# Redesigning a nanobody against an NAD(P)-binding oxidoreductase

The target is an NAD(P)-binding oxidoreductase from Actinomycetes, possibly one domain of it.

Target sequence: MILAIRSMDAAKEAGVDRYVMVSYLRARAGHGVATDDPFYPYIESKKAADEHLRGSGLDYTILAPDVLSLDEPTGRIDRVIVPADRTTVPRADVAAVAAAVLTDPTTIGRTIGFRAGGTPIAEAIHG

Starting nanobody, numbered sequentially rather than by an antibody scheme: EVQLVESGGGVVQPGGSLRLSCVASRIPSIRRVNAWYRQTPGNQRDWLATITGRGRTYYADSVKGRFTVSRDNAKNTVYLQMNSLRPEDTALYYCRDYTYDYWGQGTLVTVSS

The two are predicted to dock like this:
Amino acid sequence: MILAIRSMDAAKEAGVDRYVMVSYLRARAGHGVATDDPFYPYIESKKAADEHLRGSGLDYTILAPDVLSLDEPTGRIDRVIVPADRTTVPRADVAAVAAAVLTDPTTIGRTIGFRAGGTPIAEAIHG
Amino acid sequence: EVQLVESGGGVVQPGGSLRLSCVASRIPSIRRVNAWYRQTPGNQRDWLATITGRGRTYYADSVKGRFTVSRDNAKNTVYLQMNSLRPEDTALYYCRDYTYDYWGQGTLVTVSS
């Protein structure tokens, strides 16, 4: 959280406008994670970083994958809001999504929730 | 309740101009990211333009140089200035608020001689 906020503030001071951040699909208000859960600090940190970025004025895209996996990338995802059961997405596909949003201006100002799926990345993110 | 209301559509001859407006109600105006789309019957809505929270603008190649998106935060209104209109610009035009993920109802633009 603190490092992410410092990075956003430094980008603004340097005049960098485009900012892509990897968050987490289930890191939102009302996430239901108990305060004594070992993942609570992580979830709250992601939620706070998202809120700071949305208020920053940067040309941001928030990538919100579900649980990361070590599976081989497929180049395909599904856009989702928050499915009841946890789902996964290969880490390498998240990196490919990050690269793809940098060249697609329809992704600016958006949060993109996703998991492993059947739609080519470029198609799934385009808005 | 929250609404986006488009206006300014109408009939215009090729080469003409129109300015569309999108008034937001009950939505905070600060740092919103807004976009314009258009749709013909039987097709998906096509992205045309985005204006970011800082006011930076982005355009689809099909409208670049002809259309201009702008925003008046005091009036909570987003505009689309459309110049050099062509018959293929005939469509239902929608505004969208990416920050709160709302769509307007649409305003019809017809370009014909």

Nothing here has been measured: all structures and effects on binding are a model's predictions.

Step 1. T50P/R96M changes the binder's Thr50 in CDR2, which grazes target Pro105, and Arg96 in CDR3, which sits near the like charge of target Arg110. The pair is computed to be unfavorable, so the starting design remains the parent, the best design so far. The model cannot place the variant reliably. Proline may disturb the backbone at position 50, but either replacement could be responsible.

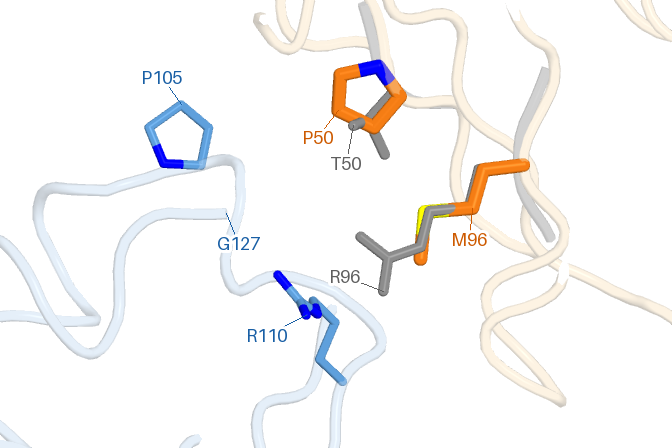
T50P/R96M overlaid on the parent's pose near target Pro105, Arg110 and Gly127, with old side chains gray, new ones orange and target residues blue. The close-ups each come from a single predicted structure, whose polar contacts are dashed; only those that persist from model to model count as bonds in the text.

Step 2. G53A adds a methyl group to a CDR2 glycine that has no consistent contact with the target. Predicted binding is about the same, and the parent stays. Ala53 brushes target Gly57, while the binder's Arg31 loses its contact with that residue, so one small contact may simply offset another.

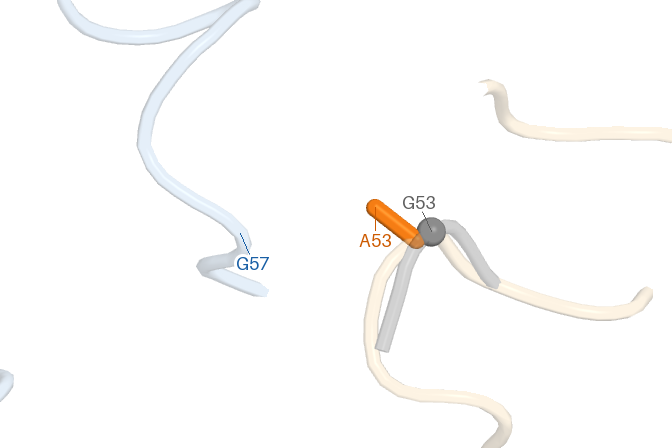
G53A beside target Gly57.

Step 3. R31Y/Y58E replaces Arg31 in CDR1, which lies against target Gly57, and Tyr58 in CDR2, which rests on target Pro105 and Ile108. The variant is predicted to bind more weakly and is dropped. No dependable binding geometry emerges. A charged glutamate would plausibly suit those two nonpolar side chains poorly, although its effect cannot be separated from that of Tyr31.

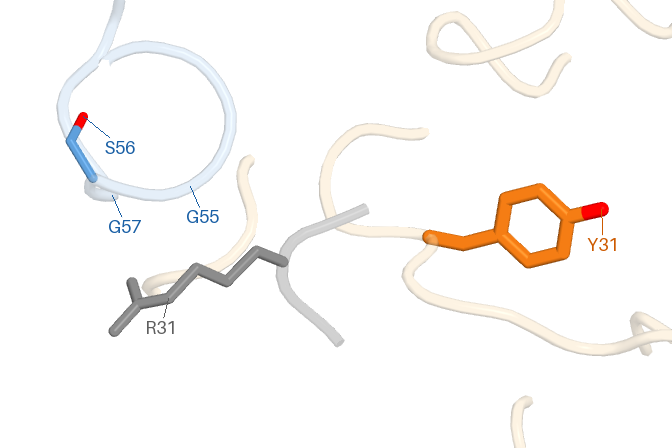
R31Y overlaid on the parent's pose, with target Gly55, Ser56 and Gly57.

Step 4. R31P exchanges the same CDR1 arginine, next to target Gly57, for proline. This is computed to be favorable, and the variant becomes the parent. Pro31 touches both Gly55 and Gly57 of the target. Glycines leave the backbone exposed, and a compact ring probably fits against such a surface better than a long, flexible side chain. Proline may also steady the loop.

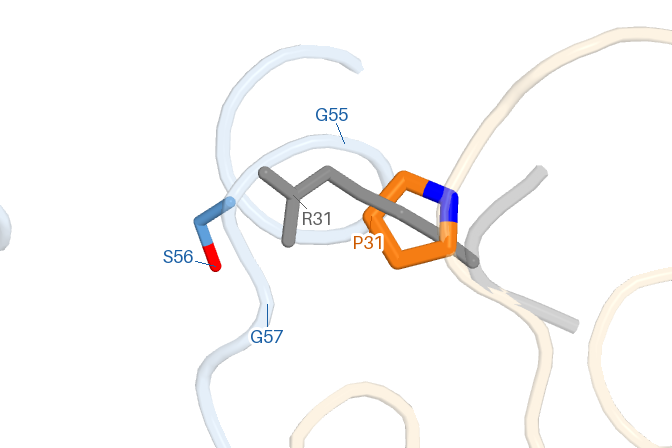
R31P with target Gly55, Ser56 and Gly57.

Step 5. Y58V/R96D shrinks the binder residue lying on target Pro105 and Ile108 and reverses the charge facing target Arg110. The result is predicted to bind much more weakly and is discarded. Its position on the target is too uncertain to read contacts from. Valine may be too short to stand in for the ring, but this pair alone cannot show which replacement does the harm.

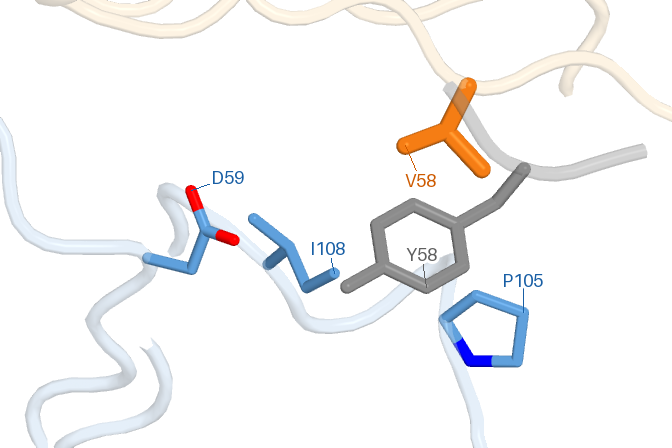
Y58V with target Asp59, Pro105 and Ile108.

Step 6. R54M/R56Y removes two CDR2 arginines. The binder's Arg54 forms a salt bridge with target Asp17 and a hydrogen bond to the backbone of target Gly57, while its Arg56 pairs with target Asp17 and Asp59. The change is computed to be unfavorable, and both arginines stay. The model finds no convincing arrangement for the complex, perhaps because this acidic patch loses both positive partners at once.

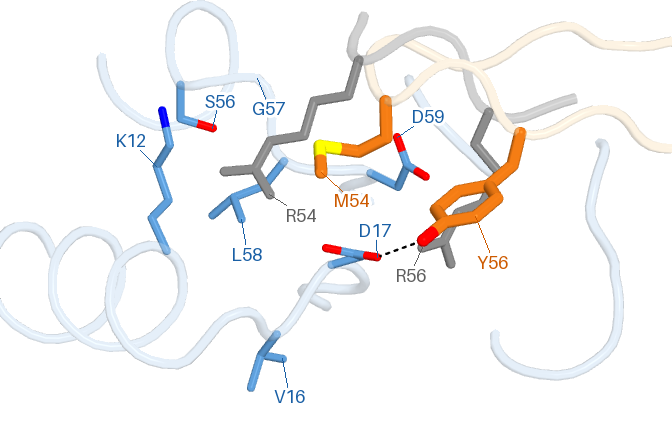
R54M/R56Y near target Lys12, Asp17, Gly57 and Asp59.

Step 7. P31K/T52N alters the binder's Pro31, on target Gly55 and Gly57, and Thr52 in CDR2, which hydrogen-bonds to target Asp59. Much weaker binding is predicted, so the parent is kept. The variant has no reliable placement. Giving up the proline's fit and disturbing a short polar contact are both plausible costs, and their shares are unknown.

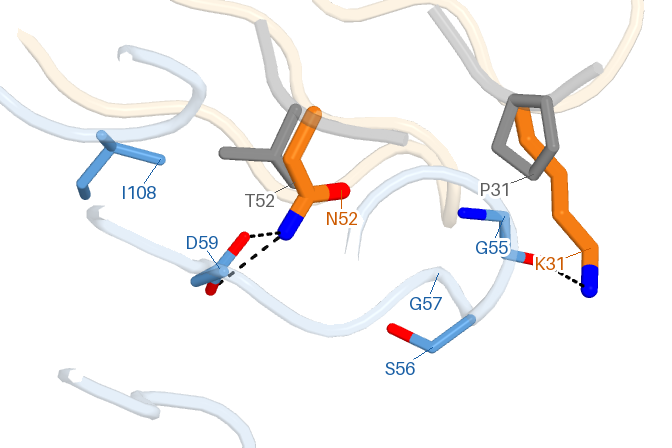
P31K/T52N near target Gly55, Gly57, Asp59 and Ile108.

Step 8. R96Q puts a neutral amide in place of the binder arginine close to target Arg110. The replacement is computed to make little difference and is not carried forward. Gln96 only skims Arg110, which now hydrogen-bonds to the binder's Tyr37 and Tyr98. Since removing the like charge brings no clear gain even with these bonds, repulsion seems to be a minor burden here.

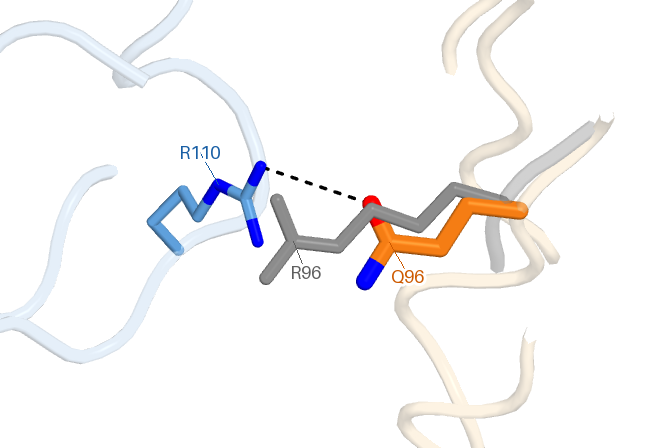
R96Q beside target Arg110.

Step 9. R96D, this time alone, swaps the binder arginine near target Arg110 for an acid. It is computed to be strongly unfavorable, and Arg96 remains. Opposite charges might be expected to attract, yet no trustworthy complex is predicted, leaving no contacts to explain the loss. Aspartate may be too short or too costly to strip of water here. This replacement could by itself account for the outcome of step 5.

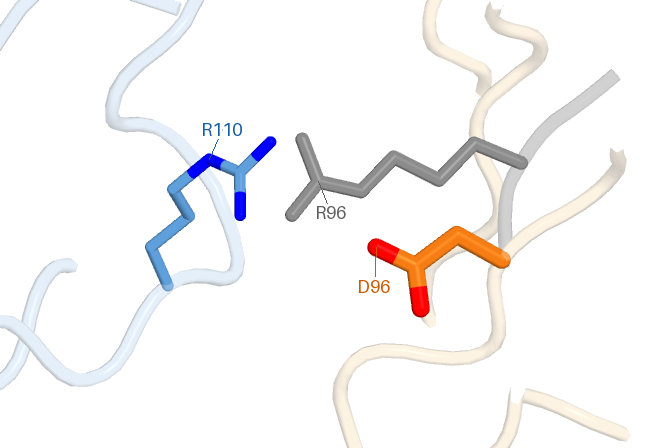
R96D beside target Arg110.

Step 10. Y58F/T99H takes the hydroxyl off the binder ring lying on target Pro105 and Ile108, and replaces Thr99 in CDR3, which has no steady partner. Predicted binding is essentially unchanged, and so the parent stands. Phe58 keeps both contacts and His99 reaches the target's Arg54, while the binder's Trp47 loses touch with target Pro105. The hydroxyl at position 58 looks dispensable, unless the two replacements mask each other.

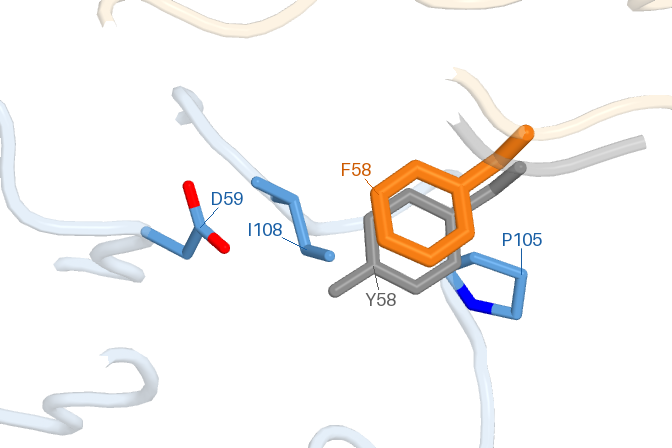
Y58F with target Asp59, Pro105 and Ile108.

Step 11. R54W places a large aromatic group where the binder's Arg54 bonds to target Asp17 and the backbone of target Gly57. The computed effect is neutral, and the arginine is retained. Trp54 gives up both polar interactions and instead leans on target Lys12 and Gly57. The new packing may make up for them, or they may contribute little to begin with.

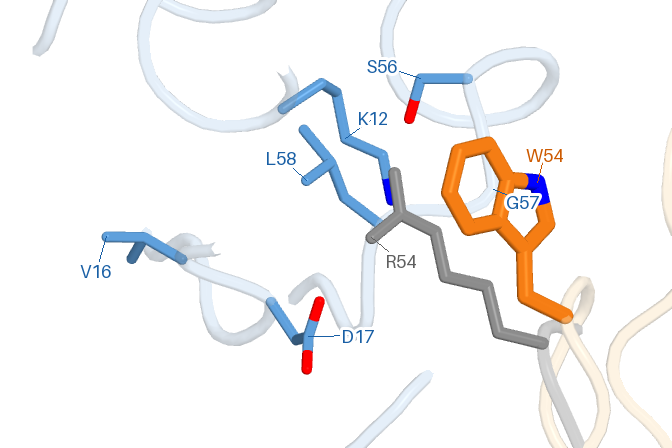
R54W near target Lys12, Val16, Asp17 and Gly57.

Step 12. Y98N trades a CDR3 tyrosine, in contact with target Gly109 and Arg110, for a small amide. The variant is predicted to bind much more tightly and becomes the parent. Asn98 keeps both contacts and adds a hydrogen bond to the backbone of target Ile108. Nearby, the binder's Val33 meets Ile108, its Arg96 settles against Arg110, and its Thr99 forms a main-chain hydrogen bond with Gly109. The smaller residue probably lets CDR3 approach closely enough to pair with the target's backbone.

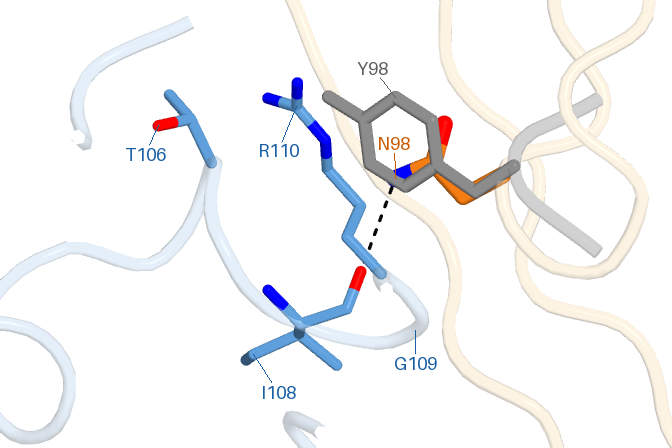
Y98N with target Thr106, Ile108, Gly109 and Arg110.

Step 13. Y58M/N98F replaces the binder's Tyr58, on target Pro105 and Ile108, and its Asn98, bonded to the Ile108 backbone. The pair is computed to be highly unfavorable and is set aside. The model does not settle on a binding mode. Phenylalanine restores bulk at position 98 and cannot make the amide's hydrogen bond, which fits step 12, though losing the ring at position 58 may also contribute.

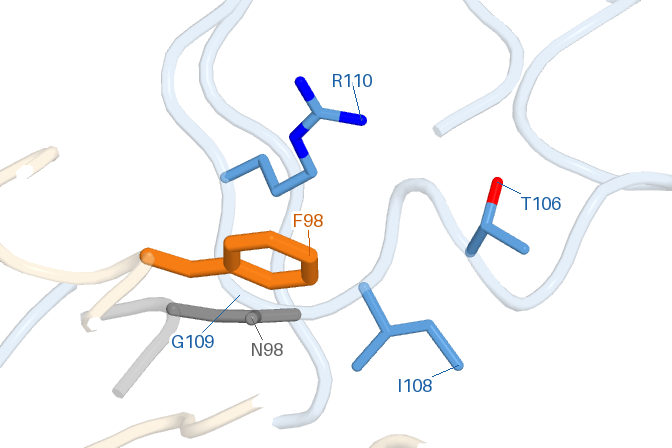
N98F with target Thr106, Ile108, Gly109 and Arg110.

Step 14. R54K keeps the positive charge of the binder residue that engages target Asp17 and Gly57. Binding is predicted to be similar, and the parent is unchanged. Lys54 still lies against Gly57 but makes neither the salt bridge nor the hydrogen bond. Together with step 11, this suggests that those bonds are optional, at least while the binder's Arg56 is present.

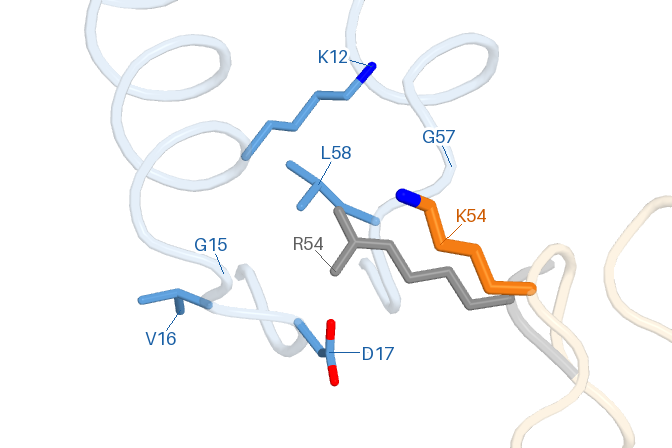
R54K near target Lys12, Val16, Asp17 and Gly57.

Step 15. T99L changes the CDR3 threonine whose main chain hydrogen-bonds to that of target Gly109. It is computed to be neither favorable nor unfavorable, so Thr99 stays. Leu99 contacts the target's Arg54, in a helix, and the main-chain bond is no longer seen. The exchange appears to be roughly even.

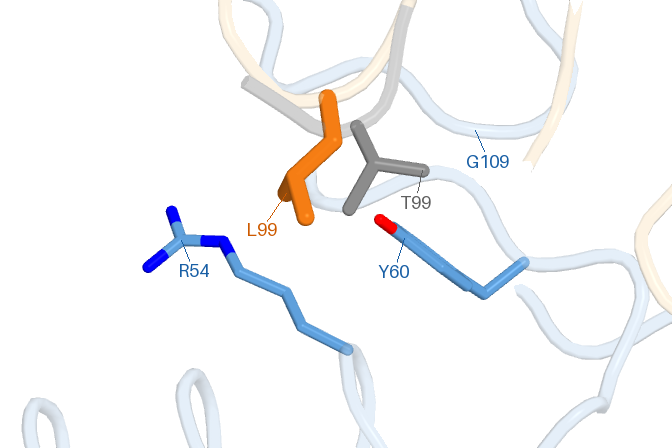
T99L with target Arg54, Tyr60 and Gly109.

Step 16. Y58N puts a small amide in place of the binder ring that spans target Pro105 and Ile108. This variant is predicted to bind more weakly and is not kept. Asn58 reaches Pro105 but no longer touches Ile108. The same swap that is favored at position 98 probably costs here because the partners are nonpolar side chains, which a broad ring covers better.

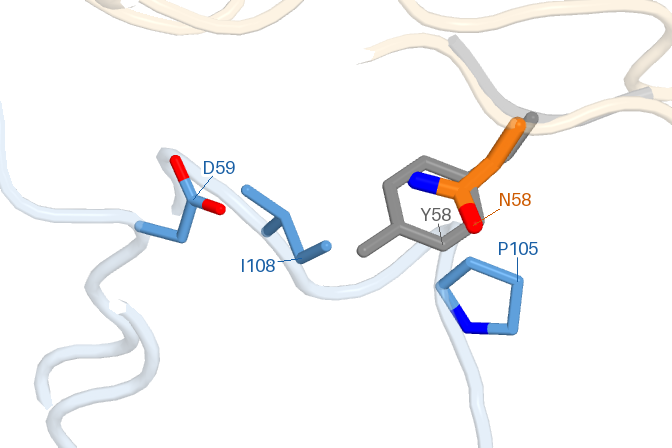
Y58N with target Asp59, Pro105 and Ile108.

Step 17. G53A/R96W changes the binder's Gly53, now lightly touching target Asp59, and its Arg96, pressed against the like-charged target Arg110. The combination is computed to be favorable and becomes the parent. Ala53 rests on target Gly57, Trp96 lies against Arg110, and the binder's Ile30 gains contact with the target's Arg54. Hydrogen bonds also shift: the binder's Tyr37 switches from the backbone of target Gly127 to Arg110, and its Asn98 from the backbone of target Ile108 to that of Gly109, though it loses its packing there. An aromatic face suits an arginine partner, and G53A made little difference in step 2, which points toward Trp96. That was a different parent, however, so the gain can only be assigned to the pair.

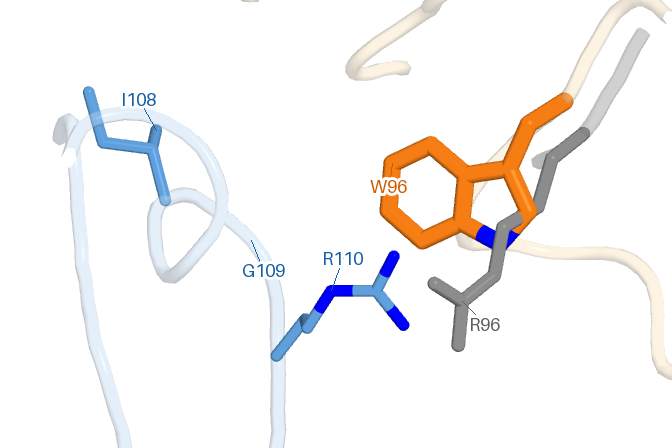
R96W with target Ile108, Gly109 and Arg110.

Step 18. P31Q replaces the CDR1 proline on target Gly55 and Gly57 with a flexible polar residue. Weaker binding is predicted, and Pro31 stays. Gln31 touches only Gly55, and the binder's Ile30 loses contact with target Arg54 and Gly55, although its Asn98 regains packing against target Gly109. The proline likely helps to position its neighbor as well as making contacts of its own.

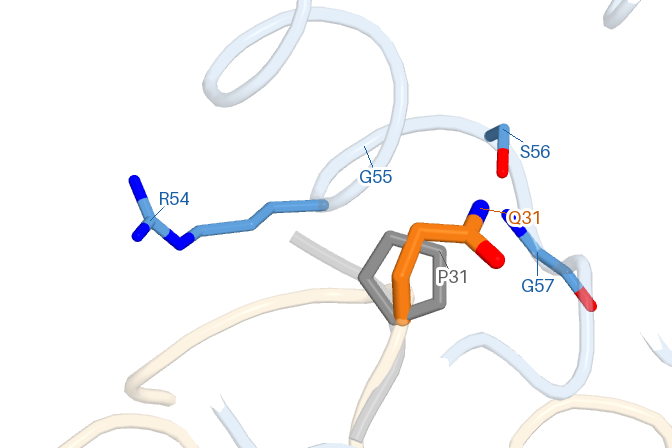
P31Q with target Arg54, Gly55, Ser56 and Gly57.

The best design overall comes from step 17 and carries R31P/G53A/R96W/Y98N. It is predicted to bind much more tightly than the starting nanobody, and its interface is modelled with confidence.

Final sequence: EVQLVESGGGVVQPGGSLRLSCVASRIPSIPRVNAWYRQTPGNQRDWLATITARGRTYYADSVKGRFTVSRDNAKNTVYLQMNSLRPEDTALYYCWDNTYDYWGQGTLVTVSS

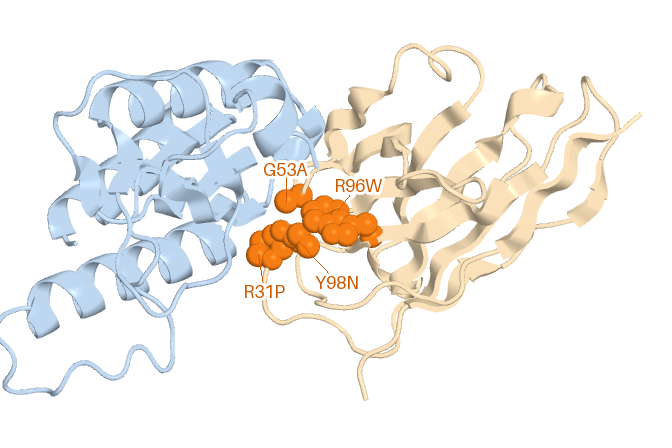
The whole final complex, with the target pale blue, the binder pale orange and side chains that differ from the start as orange spheres.

The predictions favor a binder that fits closely against this target's loop backbone. The clearest gain comes from a small amide at binder position 98, which in the final model hydrogen-bonds to target Tyr60 and the backbone of target Gly109. Against target Gly55 and Gly57, a compact, rigid proline is favored at position 31. Alanine at 53 and tryptophan at 96 are favored together, meeting target Gly57 and Arg110 respectively.

An aromatic ring at binder position 58 is preferred over target Pro105 and Ile108, with the binder's Val33, Tyr37 and Trp47 supplying further contacts, though these three are never varied. Some positive charge facing target Asp17 seems worth keeping, and Arg56 supplies it, while binder positions 54 and 99 tolerate quite different side chains. The predictions argue against aspartate at 96, asparagine at 58, glutamine or arginine at 31, a bulky ring at 98, and removing the arginines at 54 and 56 together.